User: A tryptophan marks one end of the binding site on this target, a universal stress protein from Streptomyces mirabilis. How does the starting minibinder sit on it?

Target: MRAGELPEDERVPVVDGSPPSTAPYLPVVLGLDPDASADDLIGYAFGTAAVRSAPLHVVHPWTLPAGTLRPWRHRFPGTTVREHRVDGDPGPRLLEASARAGLLVVGRRTGRGPGRAARSLIRHAGCPVAVVPHD

Starting binder: MRDYEIYFPSDEARDRKAAEAAEILARLRREGPPPEDPLFERALAFLQQDYAEILREYERRRR

Model: That tryptophan, the target's W72, joins R75 and F76 in contacting the binder's L39. The binder's two helices lie over the target's helix around V51, while its short strand pairs with the target's V129 and V131. All structures and outcomes here are computed, with no experimental check. Each mutant is compared with the baseline, the best design so far.

User: What does Y to L at position 58, in the binder's second helix, do?

Model: Predicted affinity falls, so the baseline stays. Neither side chain keeps steady contact with the target, and the interface offers no explanation.

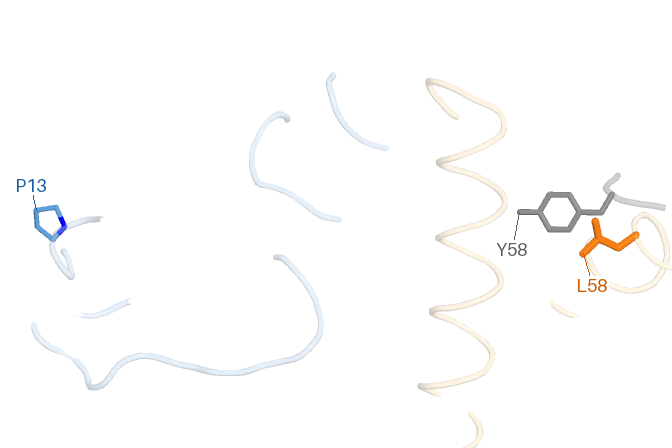
Y to L at position 58 near the target's P13, with the old side chain gray, the new one orange and target residues blue. Throughout, dashed lines are the polar contacts of just the one model drawn; the discussion ignores those that don't recur across predictions.

User: And L to A at position 44, in the same helix?

Model: Predicted affinity falls sharply, and the mutant has no reliable placement on the target. The binder's L44 rests against the target's V51. Alanine is much shorter, so this design may miss that hydrophobic contact.

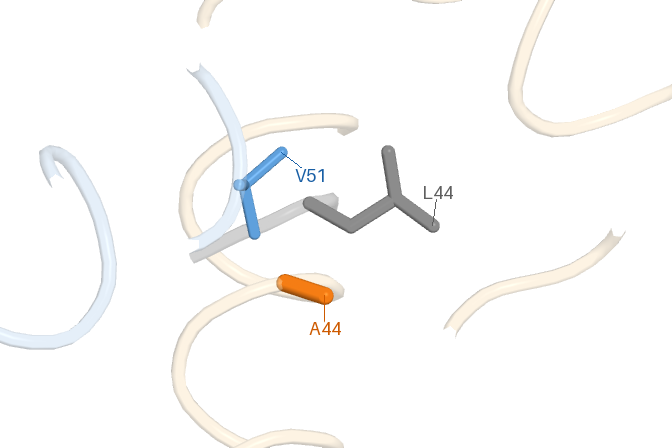
L to A at position 44, with the target's V51.

User: What about Y to Q at position 4 with A to G at position 19?

Model: There is a large fall in predicted affinity, and the pose becomes uncertain. The binder's Y4, in the loop before its strand, covers the target's Y44, A130 and V132, a surface that suits a ring better than a polar amide. The binder's A19 makes no steady contact, but glycine could loosen the first helix. Either mutation could be responsible.

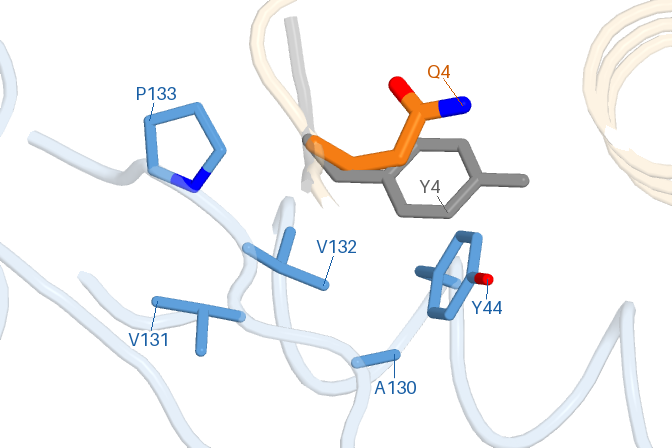
Y to Q at position 4, with the target's Y44, A130 and V132.

User: Suppose E to A at position 23 accompanies L to A at position 44?

Model: Again predicted affinity falls steeply, with no dependable pose. The binder's E23, in the first helix, only grazes the target's Y25. The mutation at 44 does similar damage alone, so this says little about position 23.

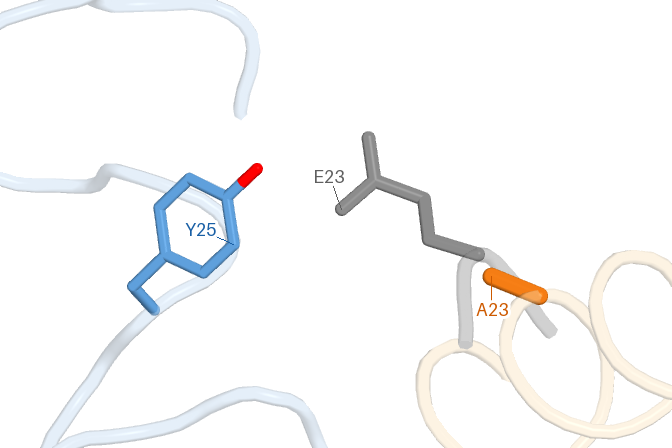
E to A at position 23, with the target's Y25.

User: How about E to L at position 23 with L to N at position 47?

Model: This mutant's predicted affinity falls far below the baseline's, and its position on the target is unclear. The binder's E23 and L47 only brush the target's Y25 and V51, respectively. Asparagine might destabilize the second helix, but such light contacts don't settle the cause.

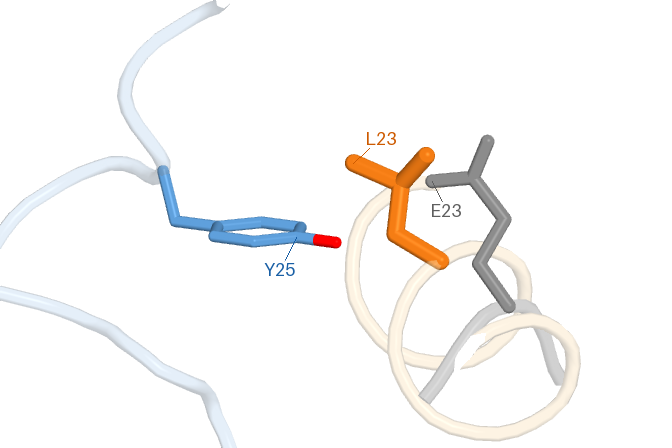
E to L at position 23, with the target's Y25.

User: Next is I to N at position 24 with P to A at position 38.

Model: Predicted affinity falls heavily, and no trustworthy pose emerges. The binder's I24 nestles among the target's Y25, V51 and R52, whereas its P38 just skims the target's R75. Putting a polar group in that hydrophobic niche is the likelier cause, though neither mutation is seen alone.

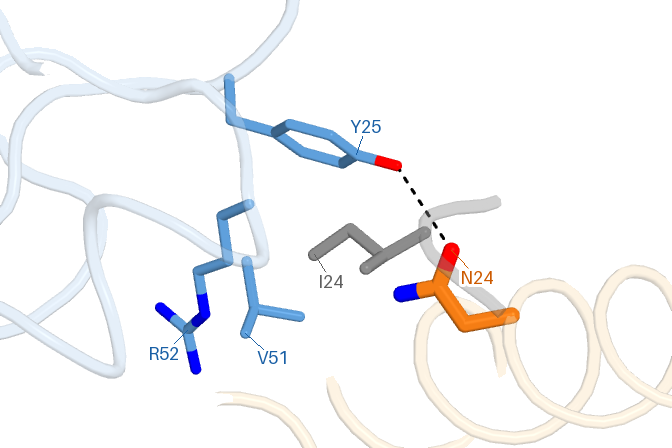
I to N at position 24, with the target's Y25, V51 and R52.

User: What happens with K to Y at position 17 plus Y to L at position 58?

Model: Predicted affinity rises, and both mutations enter the baseline. The binder's K17, in the first helix, holds a positive charge near the target's R52. Tyrosine removes that repulsion and lays a ring against the target's P128. Position 58 still has no steady contact, and its mutation alone is unfavorable, so the gain probably comes from the tyrosine.

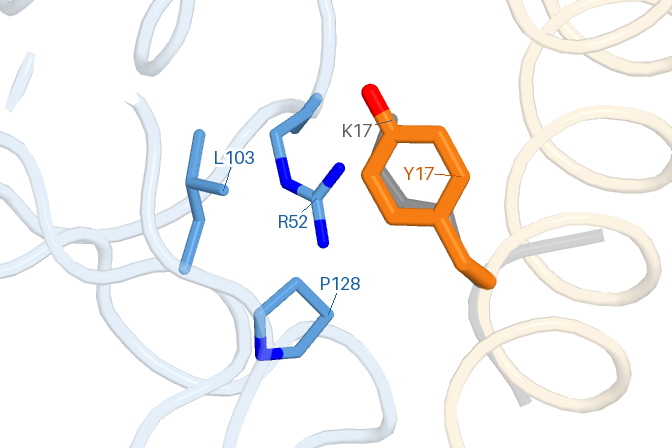
K to Y at position 17, with the target's R52, L103 and P128.

User: From there, what of Y to R at position 17 with A to K at position 43?

Model: A steep fall in predicted affinity follows. The binder's R17 trades the target's P128 for L103 and brings positive charge back beside R52. The binder's A43 fits against the target's G47, while lysine extends to the target's A50, V51 and F76. Both repulsion and crowding are plausible, and they can't be separated here.

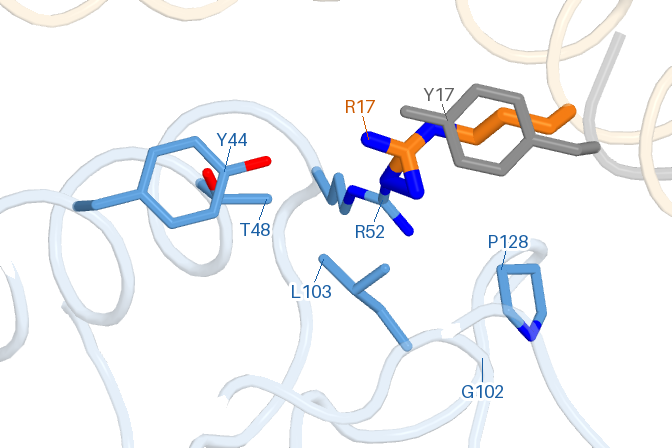
Y to R at position 17, with the target's R52, L103 and P128.

User: And D to W at position 3 with R to H at position 27?

Model: Predicted affinity holds about level, so neither is kept. The binder's D3 lightly touches the target's R108 and P133, while tryptophan spreads over Y44, V132 and P133. In the first helix, the binder's R27 hydrogen-bonds to the target's S53 and V51 backbone, and histidine gives this up to lean on the target's S21. The effects may cancel, or both may be small.

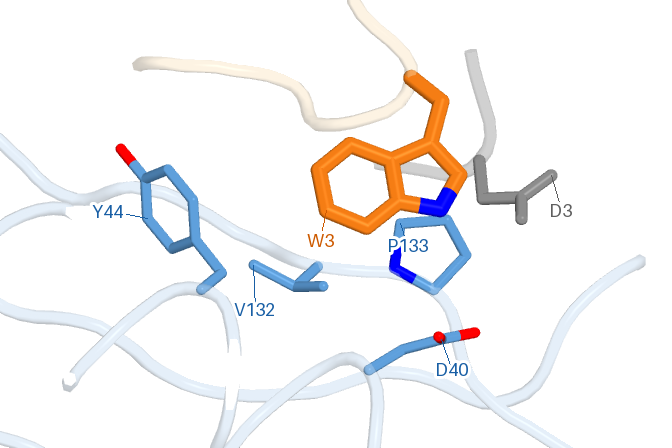
D to W at position 3, with the target's Y44, V132 and P133.

User: What does E to P at position 23 do?

Model: It leaves predicted affinity essentially unchanged, and the baseline stands. The binder loses its faint contact with the target's P24 and Y25, while its A13 picks up the target's P128. Proline usually strains a helix, so its tolerance suggests little depends on this glutamate.

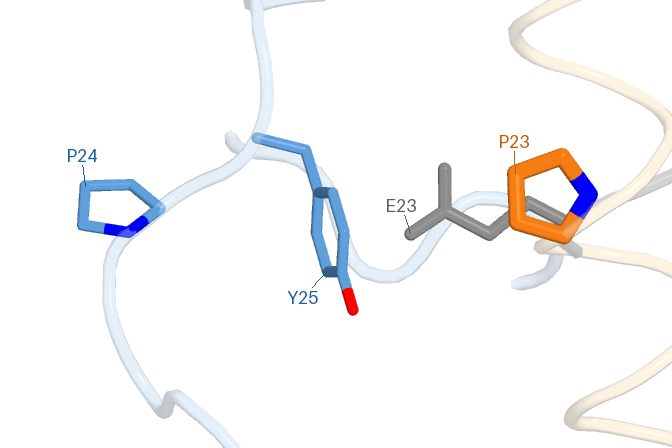
E to P at position 23, with the target's P24 and Y25.

User: And I to L at position 6, in the binder's strand?

Model: Predicted affinity barely moves, so isoleucine stays. The contact shifts from the target's P128 to its A130, apparently one hydrophobic contact standing in for another.

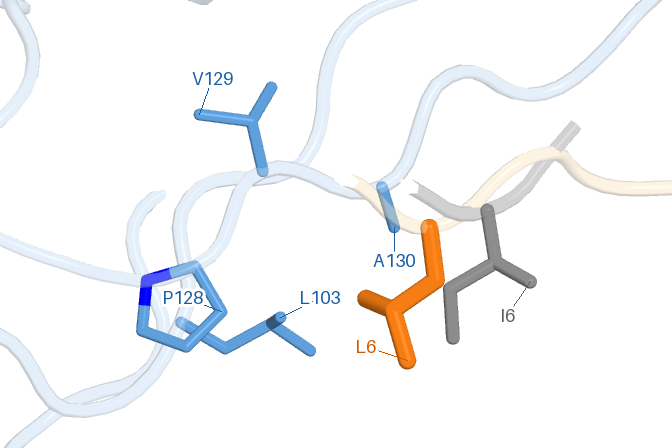
I to L at position 6, with the target's P128 and A130.

User: What about I to M at position 6 with R to T at position 27?

Model: Predicted affinity is about the same, and the baseline is retained. Methionine reaches the target's L103 and A130 instead of P128, and the binder's E5 gains a salt bridge to the target's R108. Threonine makes no steady contact, again suggesting that the hydrogen bonds of the binder's R27 are dispensable.

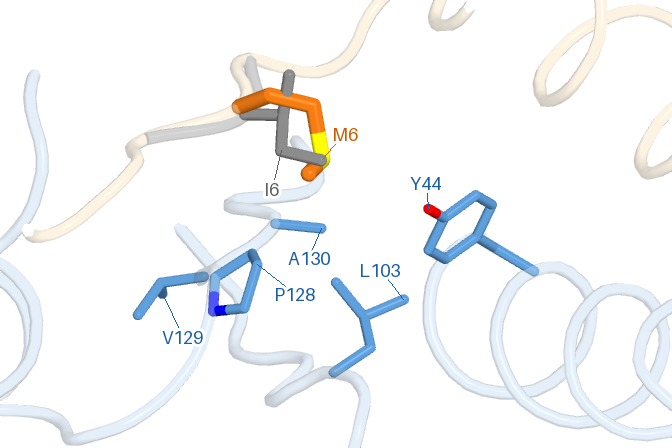
I to M at position 6, with the target's L103, P128 and A130.

User: How does L to W at position 44 fare?

Model: Predicted affinity falls a long way. Tryptophan still meets the target's V51, as leucine does, but contacts elsewhere rearrange, and the binder's D37 loses its salt bridge to the target's R75. The bulky ring probably disturbs how the helix is seated.

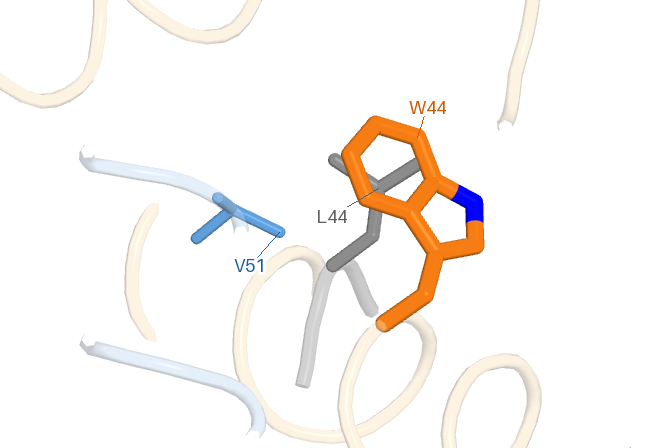
L to W at position 44, with the target's V51.

User: And F to W at position 8 with L to P at position 47?

Model: The pair makes predicted affinity fall sharply. Either ring at position 8, just past the binder's strand, contacts the target's P128. The binder's L47 skims the target's V51 and R52, whereas proline presses against G47, T48 and V51, and the binder's L39 loses the target's F76. Proline may distort the second helix, though the tryptophan could also contribute.

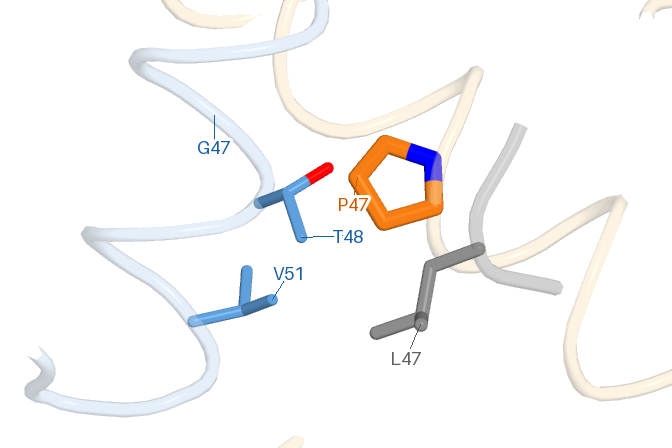
L to P at position 47, with the target's G47, T48 and V51 and the old binder overlaid on the new pose.

User: What comes of P to I at position 35, in the loop between the binder's helices?

Model: Predicted affinity rises, making this the new baseline. Proline has no steady contact, but isoleucine reaches the target's F76. It likely extends the hydrophobic patch that the binder's L39 already forms there.

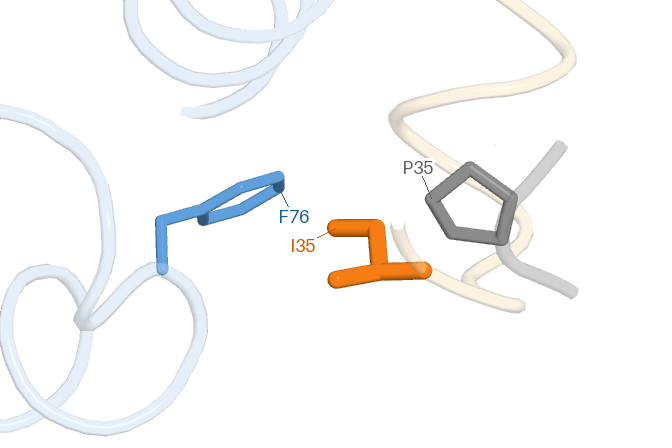
P to I at position 35, with the target's F76.

User: What about D to N at position 3 with L to A at position 44?

Model: Predicted affinity rises, and both are carried forward. The binder's N3 keeps aspartate's contact with the target's P133 but loses the backbone hydrogen bond to R108. The binder's A44 only grazes the target's V51, with less contact than leucine. These contacts don't explain the gain, and neither mutation can take sole credit. Since the same alanine is very costly in the starting design, its effect seems to depend on the rest of the binder, perhaps on the added support at positions 17 and 35.

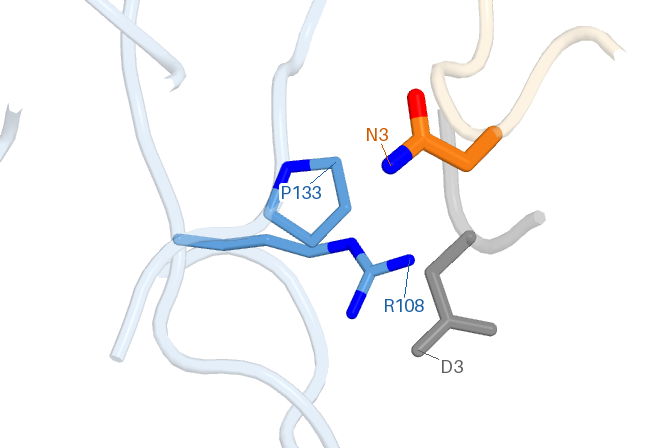
D to N at position 3, with the target's R108 and P133.

User: And E to R at position 36 with D to E at position 37?

Model: There is no real change in predicted affinity, so the baseline stays. Neither residue at the binder's loop position 36 holds a steady contact. Glutamate at 37 preserves the salt bridge to the target's R75 and adds contact with F76, suggesting that either acid serves.

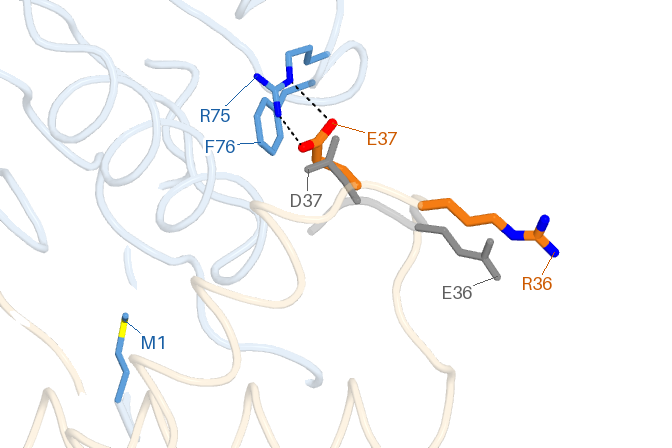
D to E at position 37 and E to R at position 36, with the target's R75 and F76.

User: Which design is best overall, and what does this target want from a binder?

Model: The best carries D to N at position 3, K to Y at 17, P to I at 35, L to A at 44 and Y to L at 58. Its predicted affinity is far above the starting design's, and its interface is modelled with confidence.

Final binder: MRNYEIYFPSDEARDRYAAEAAEILARLRREGPPIEDPLFERAAAFLQQDYAEILRELERRRR

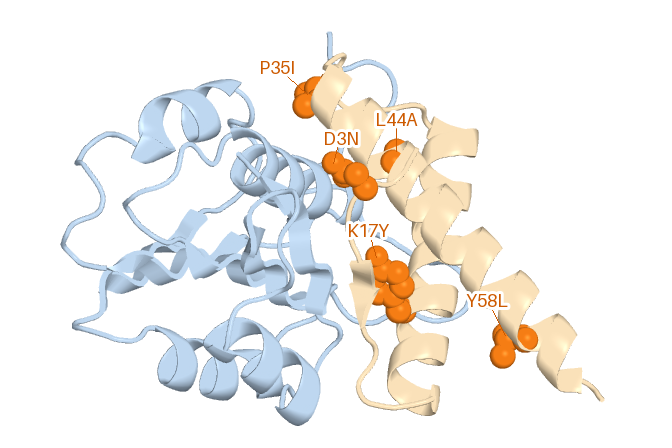
The final complex, with the target pale blue, the binder pale orange and side chains that differ from the start as orange spheres.

The predictions favor a strand, the binder's E5 to Y7, paired with the target's V129 and V131 and surrounded by nonpolar contacts. The binder's Y4 covers the target's Y44 and V132, and its position 6 accepts several hydrophobic side chains. An uncharged ring at binder position 17 suits the target's P128.

Along the target's helix, the favored design has hydrophobic I24 and F40 against the target's V51 and a small A43 facing its G47. Hydrophobic side chains at binder positions 35 and 39 cover the target's F76, and acids at 20 and 37 pair with the target's R52 and R75. Binder positions 23, 27 and 36 appear more forgiving.

The predictions disfavor tryptophan at binder position 44, where alanine is tolerated only in some settings. On the weaker evidence of paired mutations, they also argue against positive charge near the target's R52, polar replacements at binder positions 4 and 24, a long side chain at 43, and asparagine or proline at 47.